# Fitting a helical minibinder to QseB

How does a small protein grip a surface crowded with charge? Our site on the transcriptional regulatory protein QseB mixes acidic and basic side chains with a few oily ones. Water already suits its polar groups, so a binder that covers them must offer something in exchange.

The target: MKILIIEDEPELAADIGAYLSAQDYLCEYAGTWALAREKVELYRYECILLDLMLPGGDGLDILDILKEQGQQDGVIIISAKNDYENKIRGLHAGADDYLAKPFHLPELAARIYSVIRRRSFANQNNVVQNELKVDLSSRVVTVNGAVVSLTRKELDLLLYFISNKNRVIGKSALAEHLSGDIADMFDNHDFVYAHVKNLKKKLTEAGYGNYLKTIYATGYKWEG

Our starting minibinder, 63 residues long: MTEKARYLERQLRAVRDMEEAKRFLSASAQELADLPYSDEERFEAVARELARRFRRREARRRR

Nothing here is measured: the structures and the effects on binding are all computed. We compare each round with the best design so far, which we call the baseline. Edits are always to the binder, and target residues are identified as such.

## Round 1

Should we make Leu25Phe + Glu41Asp + Ala51Phe, recognition of the target is predicted to improve. The starting design has no reliable placement on QseB, but this one does. Phe25, in helix 2, rests against the target's Met185 and Phe186. In helix 3, Phe51 covers the target's Asp181, Ile182 and Met185, while Asp41 forms a salt bridge with the target's Arg152.

Two rings around a flexible methionine and a matched pair of charges make plausible anchors, though we cannot divide the credit. All three edits enter the baseline.

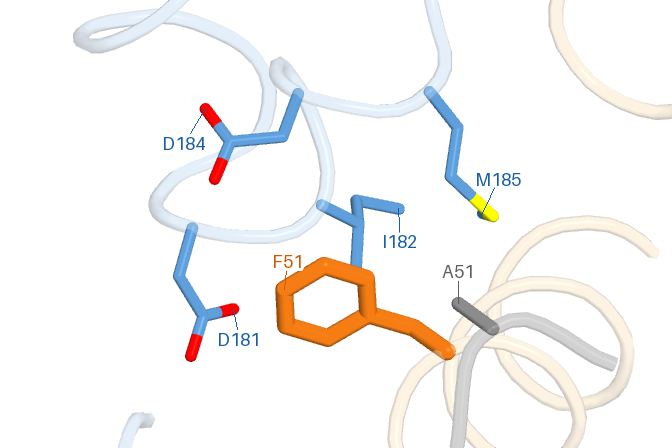
Ala51Phe beside the target's Asp181, Ile182 and Met185, with the old side chain gray, the new one orange and target residues blue. Dashes in these pictures mark polar contacts in a single prediction; the text goes by what most predictions agree on, which may be fewer bonds.

## Round 2

In terms of predicted binding, Phe25Trp + Arg55Tyr is a step backward. The model cannot place this variant reliably, so we reason from the baseline's contacts. Tryptophan may be too broad for the spot against the target's Met185 and Phe186, and tyrosine lacks the charge that lets Arg55, in helix 3, pair with the target's Glu38. We keep neither edit.

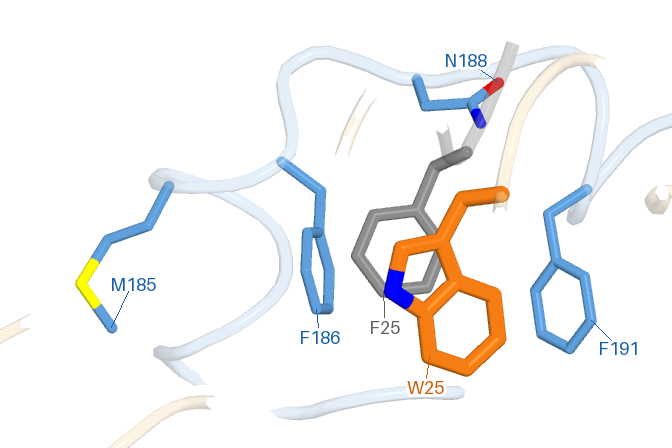
Phe25Trp with the target's Met185, Phe186 and Phe191.

## Round 3

For Ala21Met + Leu35Val, the computed verdict is a severely impaired binder, with no dependable docking position. Ala21, in helix 2, touches the target's Met185, so a longer side chain may not fit. Leu35, in a loop, only grazes the target's Thr151, but branched valine could alter the turn between helices. The baseline stands.

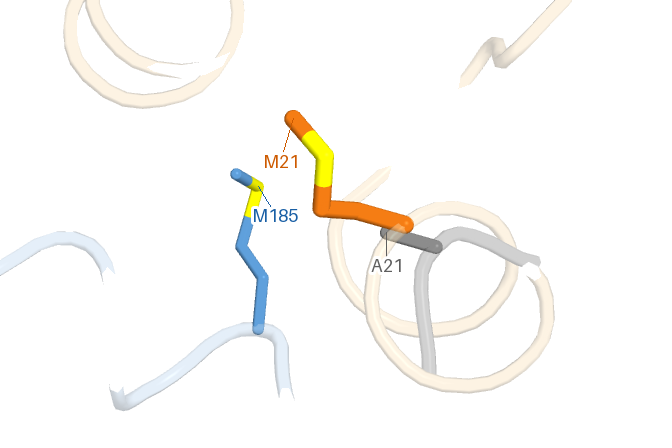
Ala21Met near the target's Met185, with the variant laid onto the baseline's pose.

## Round 4

Phe25Trp + Ala33Leu + Phe54Trp has an unfavorable predicted effect on binding. In the baseline, Ala33 of helix 2 nestles against the target's Ala194 and His195, and its backbone hydrogen-bonds to the target's Asn198. Leucine could prevent so close an approach. Both tryptophans also add bulk near the target's Met185, which Phe25 contacts and Phe54 just brushes. No clear complex emerges, and we discard the set.

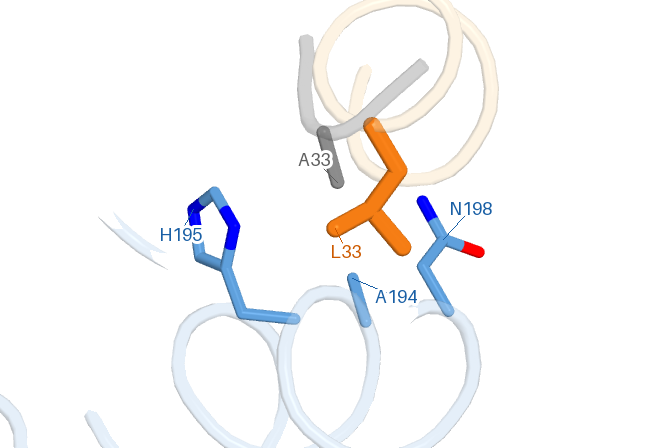
Ala33Leu, overlaid on the baseline's pose, with the target's Ala194, His195 and Asn198.

## Round 5

Per the model, binding after Phe25Trp + Ala33His + Arg55Asn moves downward, and the placement becomes uncertain. Histidine puts a polar ring where a methyl group fits, and asparagine gives up the salt bridge to the target's Glu38. Trp25 has now appeared in three losing variants, but never alone, so it remains only a suspect. We stay with the baseline.

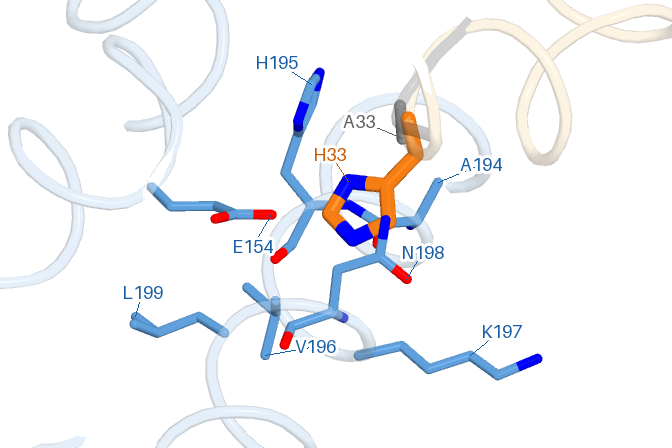
Ala33His, superimposed on the baseline's pose, among the target's Glu154, Ala194, His195 and Asn198.

## Round 6

If we make Gln30Arg + Tyr37Arg + Glu40Arg, recognition is expected to deteriorate sharply. Early in helix 3, the baseline's Tyr37 lies against the target's Thr151 and Arg152 and hydrogen-bonds to the target's Asp24. Glu40 pairs with the target's Arg152 and Lys153. Arginines here would face like charges, so repulsion may explain why the variant finds no settled position. In helix 2, Gln30's hydrogen bond to the target's Asn198 is also at risk. Nothing carries forward.

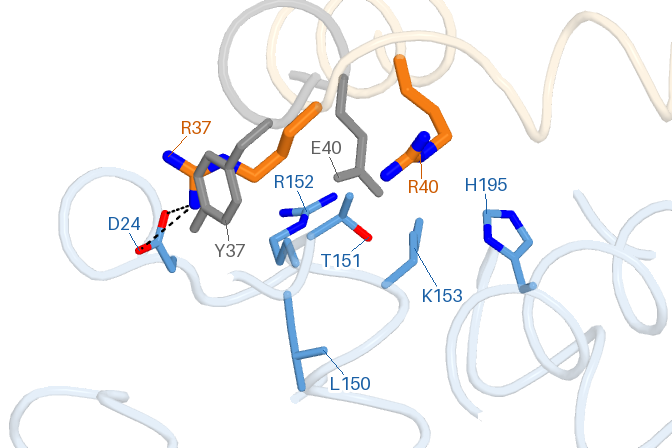
Tyr37Arg + Glu40Arg with the target's Asp24, Thr151, Arg152 and Lys153.

## Round 7

For modelled binding, Gln30Tyr + Asp34Ala + Arg55Gln is a step down from the baseline, which we retain. Gln30 and Asp34, one turn apart on helix 2, both hydrogen-bond to the target's Asn198. Alanine's side chain cannot do that, and tyrosine holds its polar group farther out. Glutamine also removes the charge facing the target's Glu38. With no trustworthy complex to inspect, we cannot say which loss matters.

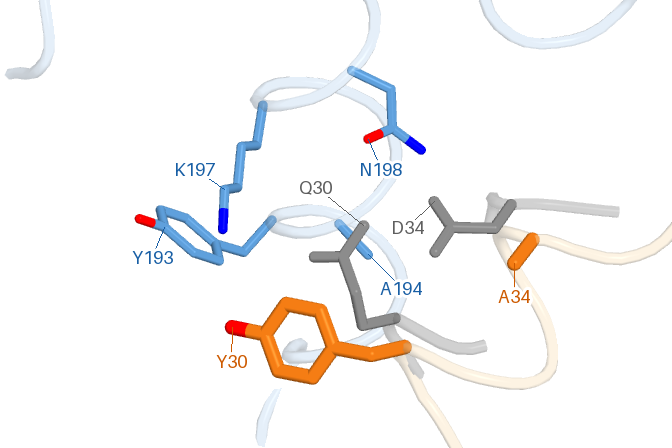
Gln30Tyr + Asp34Ala beside the target's Ala194, Lys197 and Asn198.

## Round 8

The verdict on Gln30Ala + Asp34Tyr + Phe54Gly is a much poorer binder by prediction. Both side chains that bond to the target's Asn198 change again, this time with position 30 shrinking and position 34 growing. Glycine removes a light contact with the target's Met185 and may loosen helix 3. The docking is unresolved, and the baseline holds.

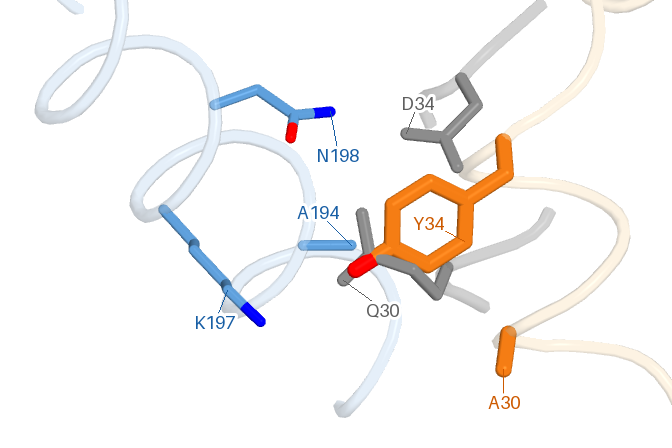
Gln30Ala + Asp34Tyr with the target's Ala194, Lys197 and Asn198.

## Round 9

The computed effect of Gln30Val + Asp41Glu on binding is strongly unfavorable. Valine might still touch the target's Ala194, as Gln30 does, but it has no amide for the target's Asn198 and suits helices less well. Glutamate keeps the charge that pairs with the target's Arg152, although its extra carbon could spoil the geometry. Lacking a firm placement, these remain inferences. We drop both edits.

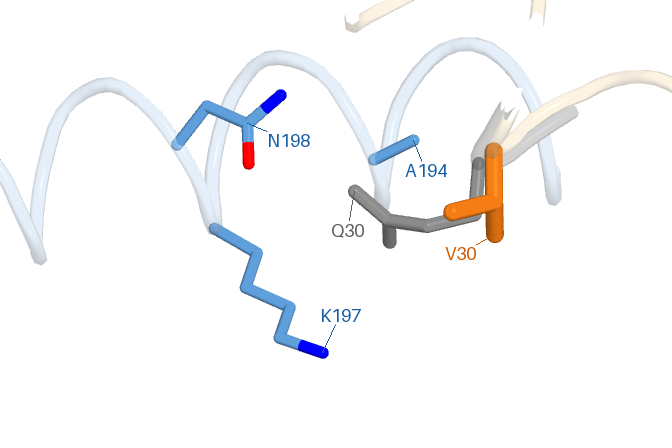
Gln30Val near the target's Ala194, Lys197 and Asn198.

## Round 10

With Ser28Thr + Phe51Ile, the model moves binding downward and no longer settles on a complex. Ser28, in helix 2, has no lasting contact with the target, so contacts cannot explain its part. Isoleucine stays hydrophobic but lacks the flat face that Phe51 spreads over the target's Asp181, Ile182 and Met185. Either edit could be responsible, and the baseline is unchanged.

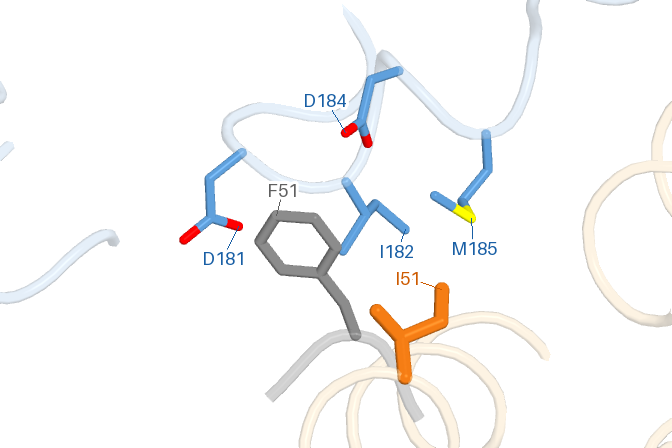
Phe51Ile with the target's Asp181, Ile182, Asp184 and Met185.

## Round 11

Should we make Ser26Thr + Asp34Ser, predicted recognition deteriorates greatly. Ser26, in helix 2, hydrogen-bonds to the target's Asp190. Threonine keeps the hydroxyl, but its added methyl may turn that group away. Serine at position 34 may be too short to reach the target's Asn198. The variant has no convincing fit, and we leave it behind.

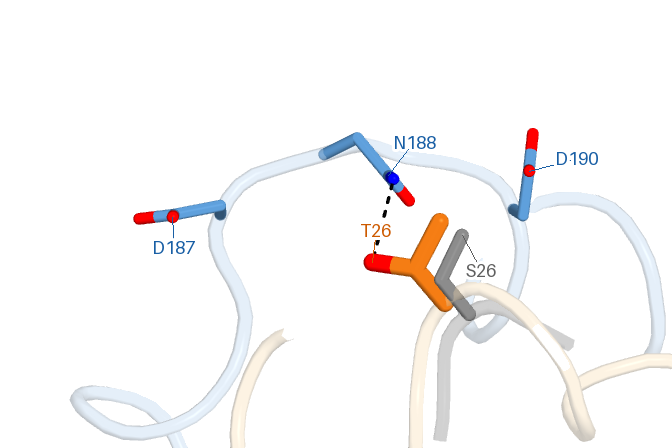
Ser26Thr beside the target's Asp187, Asn188 and Asp190.

## Round 12

In terms of expected binding, Lys22Asn + Ala33Met is a long step backward. Lys22, in helix 2, lies against the target's Met185, and asparagine offers less hydrocarbon for that job. Methionine is the third larger residue tried at position 33, and each time the placement has become unreliable. Crowding against the target's Ala194 and His195 would fit all three cases, although each includes other edits. The baseline stays.

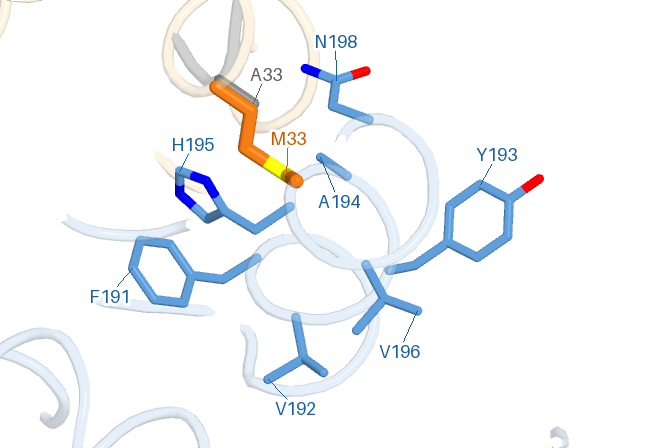
Ala33Met, laid onto the baseline's pose, with the target's Phe191, Ala194, His195 and Asn198.

## Round 13

For Tyr37Asp + Phe51Ile, the computed verdict is an improved binder. Asp37 gives up tyrosine's contacts with the target's Asp24, still touches the target's Thr151 and Arg152, and gains a hydrogen bond to that arginine's backbone. A small acid plausibly suits this basic patch. Ile51 keeps contact with the target's Ile182 and Met185 but loses its Asp181. Elsewhere, salt bridges disappear between Glu44 and the target's Arg152, and between Arg55 and the target's Glu38.

Since Phe51Ile also belongs to the losing pair in round 10, Asp37 is the likelier source of the gain, though it is not tested alone. Both edits join the baseline.

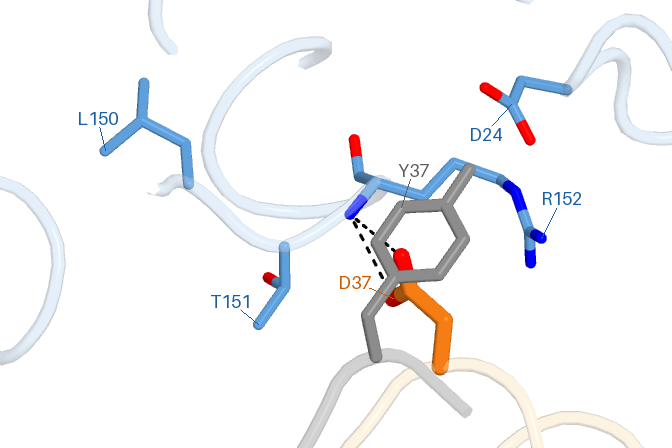
Tyr37Asp with the target's Asp24, Thr151 and Arg152.

## Round 14

Leu32Thr + Ile51Phe has a strongly favorable predicted effect on binding. The restored ring reaches the target's Asp181 and Asp184 as well as its Ile182 and Met185. Nearby, Met18 now meets the target's Asp184, and Lys22 forms a hydrogen bond, backbone to backbone, with the target's Met185. Glu44 gains a hydrogen bond to the target's Ser179, while Arg48 loses one to that residue's backbone.

The broader ring may seat both helices better. Position 32, in helix 2, has no persistent target contact before or after, but we cannot exclude an indirect contribution. We carry both edits into the baseline.

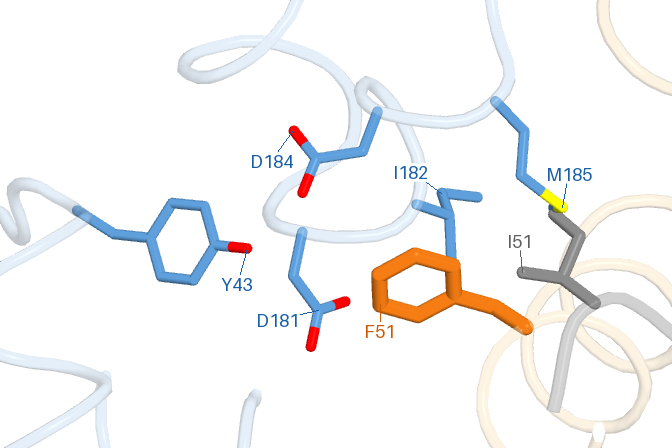
Ile51Phe among the target's Tyr43, Asp181, Ile182, Asp184 and Met185.

## Round 15

Per the model, binding after Met18Arg + Ala29Met + Asp37Trp falls steeply, leaving no well-defined complex. In helix 2, arginine replaces a nonpolar side chain lying against the target's Asp184 and Met185, and methionine may overfill the space where Ala29 meets the target's Asp190. Tryptophan trades the small acid beside the target's Arg152 for a large neutral ring system. We keep none of them.

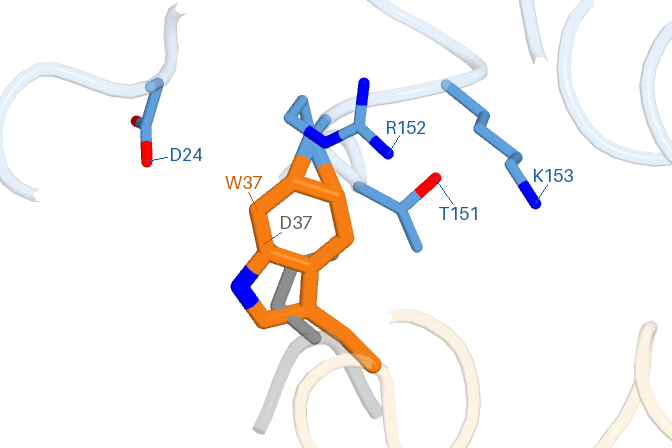
Asp37Trp with the target's Asp24, Thr151, Arg152 and Lys153.

## What QseB asks of a binder

Our best design comes from round 14 and is predicted to bind far better than the start, with a confidently modelled interface. It carries Leu25Phe + Leu32Thr + Tyr37Asp + Glu41Asp + Ala51Phe.

Its sequence: MTEKARYLERQLRAVRDMEEAKRFFSASAQETADLPDSDEDRFEAVARELFRRFRRREARRRR

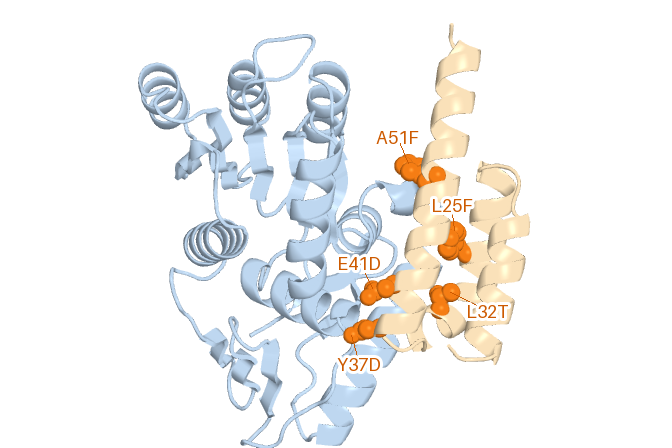
The final complex, with the target pale blue, the binder pale orange and side chains that differ from the start as orange spheres.

The predictions favor phenylalanines at binder positions 25 and 51, flanking the target's Met185. Along helix 3, they favor acids at 37, 40, 41 and 44, facing the target's Arg152 and Lys153, with Arg55 opposite the target's Glu38. Along helix 2, they favor alanines at 21, 29 and 33 for a close approach, Ser26 for the target's Asp190, and Gln30 and Asp34 for the target's Asn198.

They discourage bulk at those alanines, tryptophan at 25, positive charge opposite the basic patch, and replacing the side chains that hydrogen-bond from helix 2. Because every edit comes in company, each of these preferences is an inference from combinations.